# Substitutions in a nanobody against a bacterial phosphotyrosine phosphatase

The target, a phosphotyrosine protein phosphatase I domain-containing protein from a bacterium (the sequence may be one domain of it): MPAPSASRVVFLCTGNICRSPLAEALARQKLGATGLSFSSAGLEAPAGHPASRSSVEYALAKGAELAEHASQPVTAGLLADTAWVIGMTRSHAAIFRSRWGRVYDGAIGVLGLPGVDLAGRTHTPDDTVEVDDPYGRDRDAYFACGDQIDHLLARWADTFTALSRASRDAAQGESG

The starting binder, a 112-residue nanobody: EVQLVESGGGLVQAGGSLRLSCVASGIFIEGDILAWYRQPPGNERDWVATIEGPLTDYADSVKGRFTVSRDNAKNTLYLQMNSLEPEDTATYYCWDFMAAIWGQGTLVTVSS

Predicted complex (target, then binder):
């Protein structure tokens, strides 16, 4: 069973080296005062790989720390205290739900659809904004991806602020 | 059938060199992000080196001694290992991020 005050947000892509680590670093920088735990994982990610150099470079230009990133797969342990899993694309969210939906009790979203919990839905709107995969492209493509992620994260601020308050209230509530 | 097959491992004395190969079949590796990992005896797999287009990156423990490269025409990833140390003893694996597959590994033993 998940913790009653679950406060982790997990950003999700396939490899956990390009997009989701950047979302994690930018969220930690922009929203760290919420007290939420920001993390990232990959649907097909071996453990221990640094973020791609272009993603690290982008994060640094924005004042965010990504140089210490180590990739990880999705695990039951990671999910146990997780309130939100947020894919970079609709496909990330759909695959995650298919693989983990029976054991994961939190919200499932897509970065391009701020604040919308997709748990229990069978369809994501066709106009959902998707974060393009910069894989195999040049530095400018990675920077455009970073800018897109940064812009979308700003639209999650109300959702994360509300999550932070709910999590603190649950953790501080009196028994009995 | 999609496969990665590592080769080139063996026994080498400290200070020596080896060149590992990882031959892909059933996929083309051009444009993929490709990595070498290693698993020392009794330990977990550790990242060693990655090639992404023209960019390469290395774990601190191998920088300056190991070079990753790729030959797209031969569909092959390479790891040139120089100035080998006993701590480099491990089974070496290649990984393709696009295909999400491992090779079977090739053992490198570095004797003092």
């Amino acid at each position: 069973m998940p913790a009653p005050s679950a406060s982790r947000v997990v950003f999700l892509c396939t490899g956990n080296i390009c997009r989701s680590p950047l979302a994690e670093a930018l969220a930690r920088q922009k929203l760290g005062a919420t007290g939420l735990s920001f993390s990232s994982a990959g649907l097909e990610a071996p453990a221990g790989h640094p973020a791609s150099r272009s993603s690290v470079e982008y994060a640094l230009a924005k004042g965010a720390e990504l140089a210490e990133h180590a990739s990880q797969p999705v695990t039951a342990g990671l999910l146990a205290d997780t309130a939100w899993v947020i894919g970079m694309t609709r496909s990330h969210a759909a695959i995650f739900r298919s693989r983990w939906g029976r054991v994961y009790d939190g919200a499932i979203g897509v970065l391009g659809l701020p604040g919308v919990d997709l748990a229990g839905r069978t369809h994501t709107p066709d106009d959902t904004v998707e974060v393009d995969d910069p894989y195999g492209r040049d530095r400018d493509a990675y920077f455009a991806c970073g800018d897109q992620i940064d812009h979308l994260l700003a639209r999650w601020a109300d959702t994360f602020t509300a999550l932070s308050r709910a999590s603190r209230d649950a953790a501080q509530g009196e028994s009995g | 059938e999609v496969q990665l097959v590592e080769s080139g491992g063996g026994l080498v004395q400290a200070g020596g060199s080896l060149r590992l190969s990882c031959v892909a079949s059933g996929i083309f590796i051009e444009g993929d992000i490709l990595a070498w990992y290693r698993q020392p005896p009794g330990n977990e797999r550790d990242w060693v080196a990655t090639i992404e287009g023209p960019l390469t990156d290395y774990a601190d423990s191998v920088k300056g001694r190991f070079t990753v490269s790729r030959d797209n025409a031969k569909n092959t990833l390479y790891l040139q290992m120089n100035s080998l140390e006993p701590e480099d003893t491990a089974t070496y694996y290649c990984w393709d991020f696009m295909a999400a597959i491992w090779g079977q590994g090739t053992l490198v033993t570095v004797s003092s």

Residues in both chains are numbered sequentially from the first one shown, so the nanobody positions do not follow an antibody numbering scheme.

The nanobody sits over several neighboring loops of the target. One contains Ile17, another runs from Glu44 to Pro50, and a third contributes Tyr135. Arg53 lies at the start of a nearby helix. In the starting model, CDR1 meets Tyr135, CDR2 lies near His49 and Arg53, and CDR3 reaches toward Ile17, Glu44, Pro46 and His49. Framework residues Tyr37, Trp47 and Trp102 add contacts along the Glu44 to Pro50 loop.

Every structure and every outcome below is computed by a prediction model; no assay has measured any of them. Each round is compared with the incumbent, the best design so far.

## 1. Glu52 to Leu, Leu55 to Val, Thr56 to Ile

All three substitutions fall in CDR2. In the incumbent, Glu52 hydrogen-bonds to target Tyr142, and the backbone of Thr56 hydrogen-bonds to target Arg53. Leu55 has no lasting contact with the target.

The predicted effect is strongly negative, and the incumbent stays. The model gives no trustworthy placement for the variant, so its new contacts cannot be read. Leu52 cannot make the hydrogen bond that Glu52 made, which may contribute, but the three changes cannot be separated here.

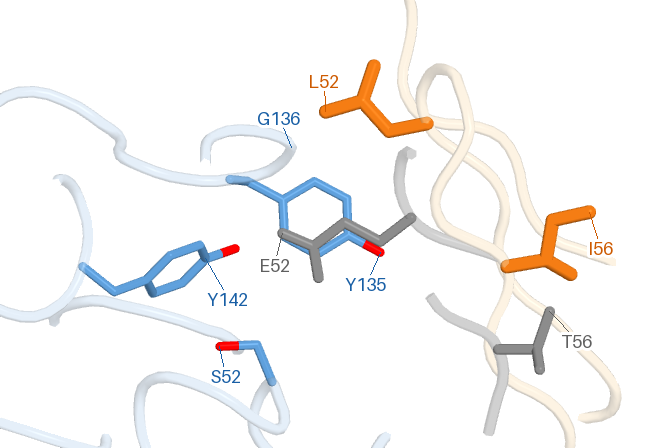
Close-up of Glu52 to Leu and Thr56 to Ile, with the old side chains in gray, the new ones in orange and target residues Ser52, Tyr135, Gly136 and Tyr142 in blue. Throughout, dashed lines are the polar contacts of just the one model drawn; some don't hold up in repeat predictions, and the text doesn't count them.

## 2. Asp57 to Glu, Trp95 to Tyr, Phe97 to Tyr

Asp57, in CDR2, forms a salt bridge with target Arg53. The other two positions are in CDR3, where Trp95 lies against Pro46 and Phe97 touches Ile17 and His49.

Computed binding goes down by a large margin, so none of the three is carried forward. The predicted pose is too uncertain to show what replaces the old contacts. Glu57 keeps the negative charge, while both CDR3 changes put a hydroxyl on a ring that met the target through nonpolar surface. That may be unfavorable, though this round cannot say which substitution matters most.

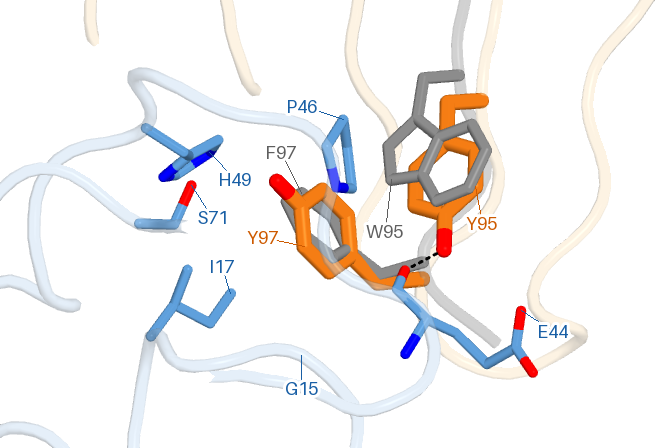
Close-up of Phe97 to Tyr and Trp95 to Tyr, with target residues Gly15, Ile17, Glu44, Pro46, His49 and Ser71.

## 3. Glu52 to Asp

This substitution returns to CDR2 position 52 alone. Glu52 still has its hydrogen bond to target Tyr142, and Asp keeps the negative charge on a shorter side chain.

The change is disfavored by the calculation, plainly though not by the large margin of the first two rounds. The incumbent remains. No reliable pose is available for Asp52, but since the charge is unchanged, the likely difficulty is reach: the shorter acid may not extend far enough to hold a partner on the target.

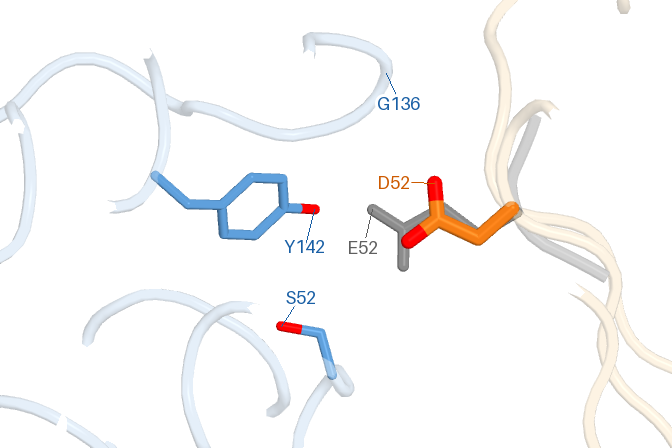
Close-up of Glu52 to Asp, with target residues Ser52, Gly136 and Tyr142.

## 4. Ile33 to Pro

Ile33 is in CDR1. Its side chain rests against target Ile17 and Tyr135, and its backbone hydrogen-bonds to Tyr135.

Computed binding drops sharply, and Ile33 is retained. The model does not settle on a dependable pose with Pro33. Proline restricts the backbone and has a smaller side chain than isoleucine, so it is probably a poor fit where both backbone and side chain are in use.

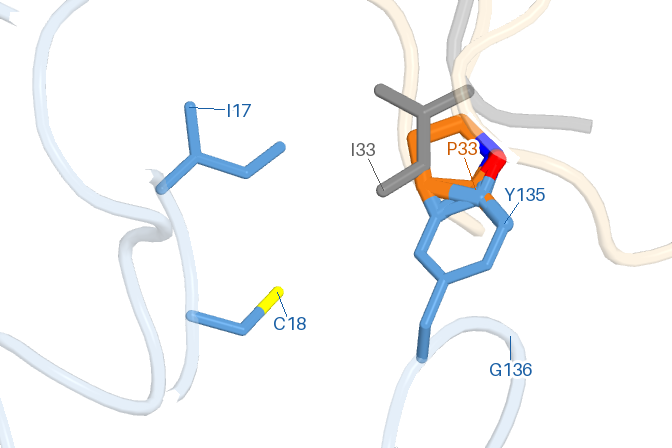
Close-up of Ile33 to Pro, with target residues Ile17, Cys18, Tyr135 and Gly136.

## 5. Trp95 to Tyr

One of the changes from round 2 now appears by itself. Trp95, in CDR3, covers target Pro46 with its broad aromatic side chain. Tyr is also aromatic, but smaller and more polar.

The predicted effect is again strongly negative, and the incumbent is unchanged. This substitution is therefore enough on its own to produce a large predicted loss, although round 2 could not show that. The new contacts are unresolved. A plausible reason is that Tyr offers Pro46 less nonpolar surface.

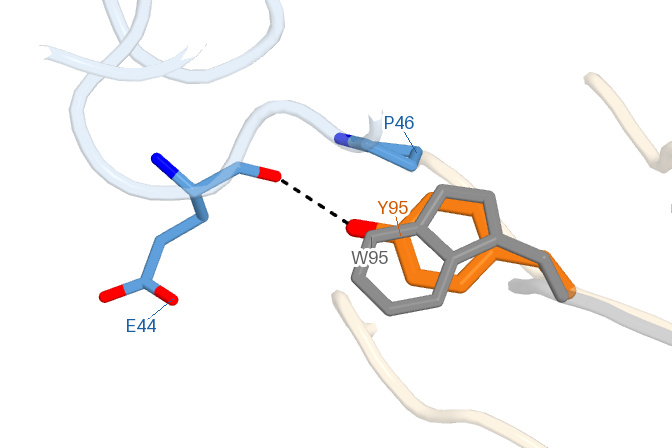
Close-up of Trp95 to Tyr, with target residues Glu44 and Pro46.

## 6. Ala100 to Lys

Ala100 lies in CDR3 and makes a small contact with target Glu44. Lys brings a long side chain and a positive charge next to that acidic residue.

The calculation strongly disfavors the change, and Ala100 stays. Opposite charges might have been expected to help, but the variant has no well-defined predicted pose, and the contacts do not explain the loss.

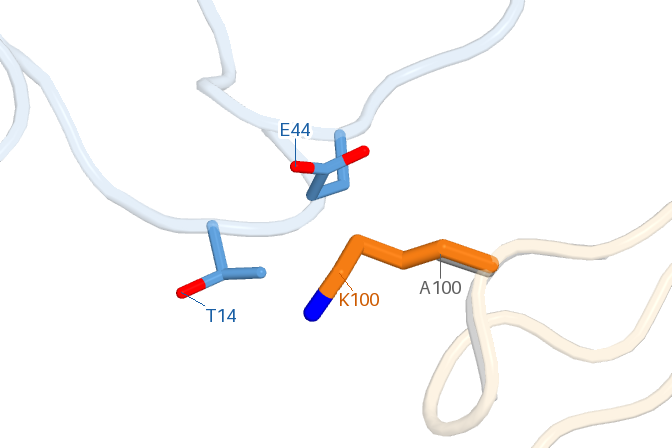
Close-up of Ala100 to Lys, with the variant laid onto the earlier design's pose and target residues Thr14 and Glu44 shown.

## 7. Phe97 to Leu

Phe97, in CDR3, touches target Ile17 and His49. Leu is nonpolar too, but it is smaller and has no aromatic ring.

Computed binding falls by a large margin, leaving the incumbent in place. The model cannot place Leu97 with confidence. Since greasiness is preserved, the loss probably reflects the missing size or aromatic character of Phe.

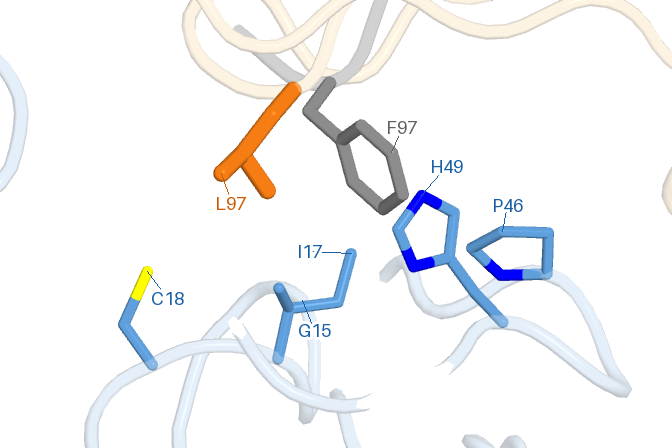
Close-up of Phe97 to Leu, with target residues Gly15, Ile17, Cys18, Pro46 and His49.

## 8. Trp95 to Lys

Position 95 changes again, this time from an aromatic residue to a flexible, charged one. The contact at stake is still the one between Trp95 and target Pro46.

A large predicted loss follows, and Trp95 is kept. No new contact can be assigned with any assurance. Lys has no aromatic face to lay against Pro46, which fits the idea from round 5 that this position needs a broad nonpolar surface.

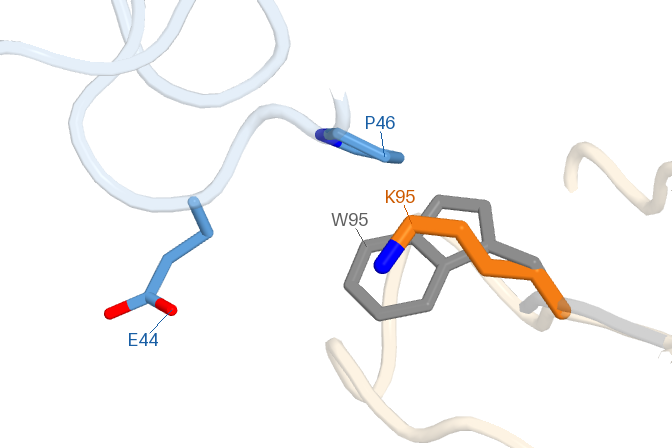
Close-up of Trp95 to Lys, with the variant laid onto the earlier design's pose and target residues Glu44 and Pro46 shown.

## 9. Leu55 to Tyr

Leu55 sits in CDR2 without a lasting target contact. Tyr replaces it with a larger, aromatic side chain that also carries a hydroxyl.

The predicted effect is positive and large, so Tyr55 is carried forward in a new incumbent. It now lies against target Arg53. Two hydrogen bonds disappear: the one from Trp47 to His49 and the one from the Thr56 backbone to Arg53. The gain probably comes from the aromatic ring, which can sit favorably beside a positively charged arginine.

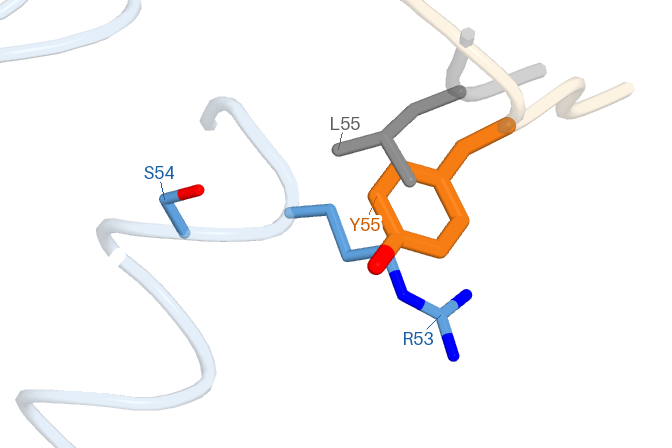
Close-up of Leu55 to Tyr, with target residues Arg53 and Ser54.

## 10. Glu30 to Ser, Met98 to Gly, Ala100 to Leu

Glu30, in CDR1, has no lasting target contact. In CDR3, Met98 rests against target Tyr135 and Ala100 touches Glu44.

The calculation favors the trio, by a plain margin, and all three substitutions join the incumbent. Ser30 still has no lasting contact. Gly98 hydrogen-bonds to Tyr135 through its backbone, and Leu100 reaches both Thr14 and Glu44. Phe97 gains contact with Tyr135, while Ile33 loses Ile17 and Trp95 loses Glu44. Leu100's greater nonpolar surface may help, but the credit belongs to the three together.

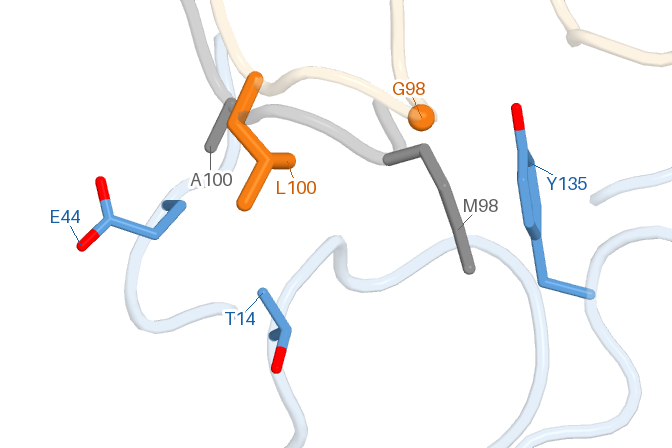
Close-up of Ala100 to Leu and Met98 to Gly, with target residues Thr14, Glu44 and Tyr135.

## 11. Leu34 to Met

Leu34 belongs to CDR1 but does not touch the target. Met is similarly nonpolar, with a longer, more flexible side chain.

Computed binding goes up plainly, and Met34 is carried forward. It makes no target contact either. The differences appear elsewhere: Glu52 gains contact with Arg53, Trp95 gains Ile17 and His49, and Phe97 gives up His49. Any benefit is therefore probably indirect, perhaps through a small adjustment of the loops, but the contacts do not show how.

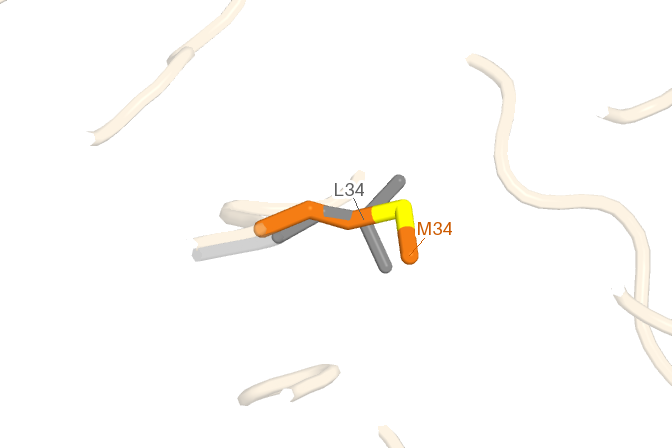
Close-up of Leu34 to Met, with no target residue close enough to be drawn.

## 12. Gly31 to Ala, Asp32 to Phe, Gly98 to Ala

Gly31 and Asp32 are in CDR1, and Gly98 is in CDR3. All three face target Tyr135: the glycines make only slight contact, while Asp32 forms a hydrogen bond.

The combined effect is predicted to be strongly negative, and the incumbent stands. Ala31 has no lasting contact, Phe32 moves onto Gly136, and Ala98 rests against Tyr135. Phe97 regains His49, but Trp95 loses Ile17 and His49, and Trp47 loses Gly48. Phe32 cannot replace Asp32's hydrogen bond, a likely cost, though the three effects remain entangled.

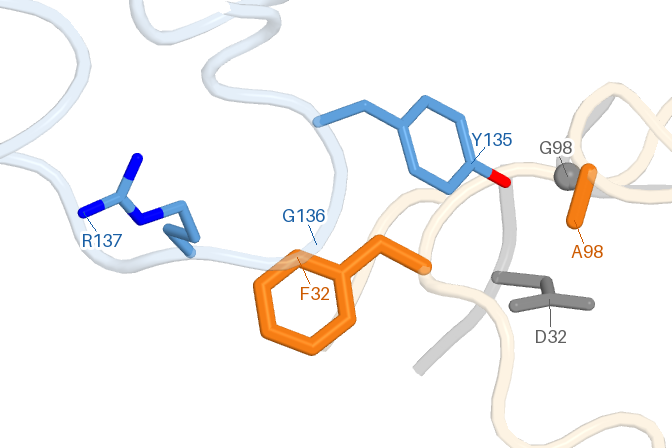
Close-up of Asp32 to Phe and Gly98 to Ala, with target residues Tyr135, Gly136 and Arg137.

## 13. Gly31 to Ser, Ile33 to Met, Ala35 to Tyr

These substitutions all lie in CDR1. Gly31 grazes target Tyr135. Ile33 touches Ser52 and Tyr135 and keeps its backbone hydrogen bond to Tyr135. Ala35 comes only lightly near His49.

The calculation disfavors the set heavily, so the incumbent does not change. The variant's pose is too uncertain for its contacts to be described. Tyr35 is far bulkier than Ala35 and may be hard to accommodate, but no single substitution can be blamed.

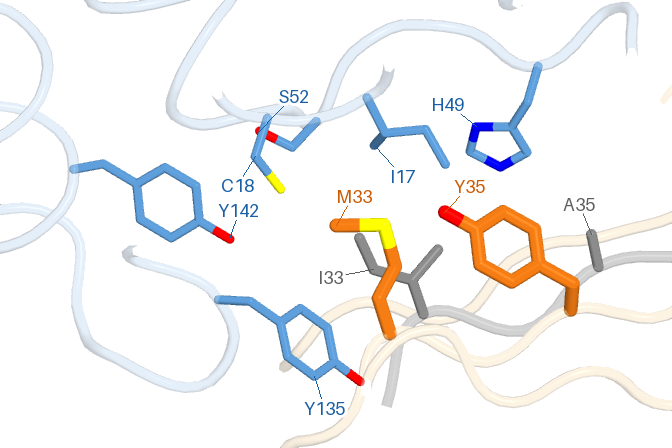
Close-up of Ile33 to Met and Ala35 to Tyr, with target residues Ile17, Cys18, His49, Ser52, Tyr135 and Tyr142.

## 14. Gly98 to Phe

Gly98, in CDR3, has only a slight contact with target Tyr135. Phe places a large aromatic side chain there.

Computed binding goes down sharply, and Gly98 is retained. Phe98 does lie against Tyr135, yet Glu52 loses its contact with Arg53. The added local contact evidently does not pay for the change in this prediction, perhaps because the bulky side chain disturbs the surrounding fit.

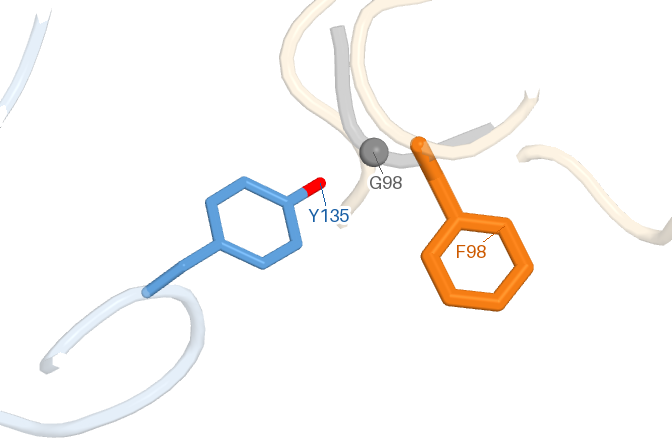
Close-up of Gly98 to Phe, with target residue Tyr135.

## 15. Gly98 to Asp

The same glycine now gives way to a smaller, charged side chain, again beside target Tyr135.

The predicted effect is negative and large, leaving the incumbent as it was. Asp98 both touches Tyr135 and hydrogen-bonds to it, and Phe97 regains His49. Against that, Asp32 loses its hydrogen bond to Tyr135, and Glu52 loses its contact with Ser52 and its hydrogen bond to the Arg53 backbone. One inference is that a side chain at 98 gains Tyr135 at the expense of contacts elsewhere.

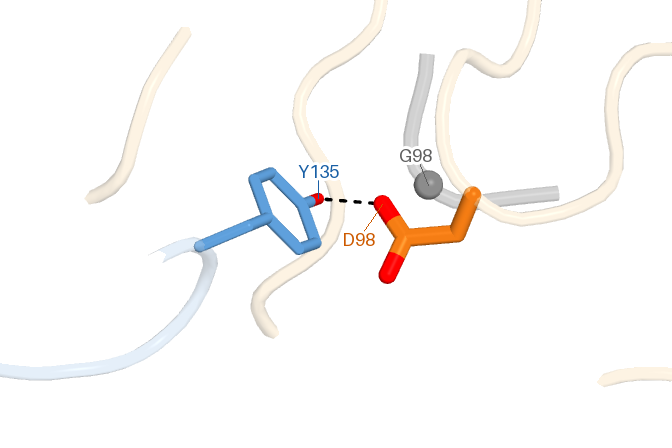
Close-up of Gly98 to Asp, with target residue Tyr135.

## 16. Gly31 to Met

Gly31 in CDR1, which only grazes target Tyr135, is changed alone. Met adds a long, nonpolar side chain.

The calculation sees essentially no difference, and the incumbent keeps Gly31. Met31 makes no lasting target contact, which is consistent with a position that has little influence on the modelled interface.

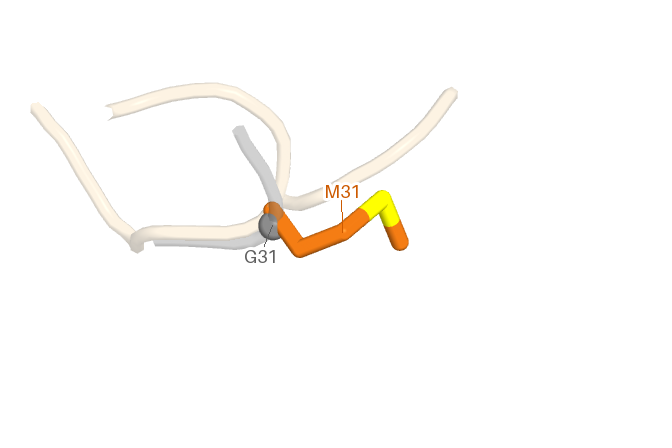
Close-up of Gly31 to Met, with no target residue close enough to be drawn.

## The final design

The overall best is the incumbent from round 11. It carries Glu30 to Ser, Leu34 to Met, Leu55 to Tyr, Met98 to Gly and Ala100 to Leu. Its predicted binding is far better than the starting design's, and its modelled interface is confident.

The final binder: EVQLVESGGGLVQAGGSLRLSCVASGIFISGDIMAWYRQPPGNERDWVATIEGPYTDYADSVKGRFTVSRDNAKNTLYLQMNSLEPEDTATYYCWDFGALIWGQGTLVTVSS

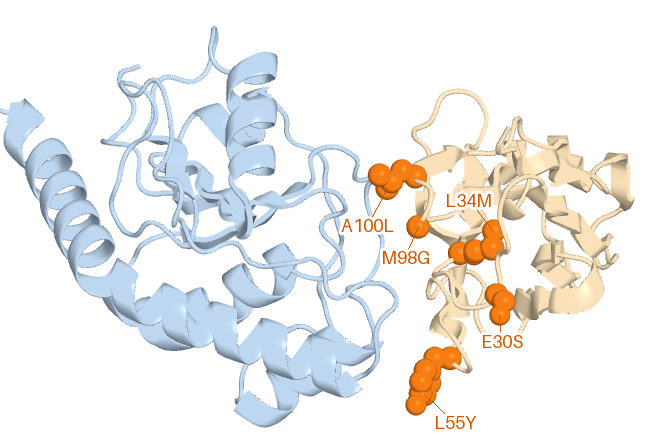
The whole final complex, with the target in pale blue, the binder in pale orange and the side chains that differ from the start as orange spheres.

## What this target wants from a binder

The predictions favor broad, nonpolar aromatic residues in CDR3. Trp95 covers Ile17, Pro46 and His49 in the final model, and neither Tyr nor Lys substitutes for it. Phe97 reaches Gly15, Ile17, Cys18 and Tyr135. Leu in its place is strongly disfavored, and Tyr fared badly too, though only in a combination.

Around Arg53, they favor an aromatic residue at 55 and a long acid at 52. Tyr55 brings the largest single predicted gain, while shortening Glu52 to Asp costs binding in the calculation. In the final model, Glu52 hydrogen-bonds to the Arg53 backbone.

Near Tyr135, they favor Ile33, with its nonpolar side chain and backbone hydrogen bond, and a proline there is best avoided. Asp32 adds a side-chain hydrogen bond, but its importance is less certain because it changed only alongside other residues. Gly98 is best left without a side chain: Phe and Asp both touch Tyr135 and still lose heavily. Gly31 appears tolerant, at least of Met.

At position 100, beside Glu44, Leu belongs to a favorable trio while Lys is strongly disfavored, so a nonpolar residue looks safer than a positive charge. Met34 is a reminder that a residue outside the interface can also matter to the prediction. The broader lesson is to preserve the contacts that work together, since a new contact in one place can accompany a larger predicted loss overall.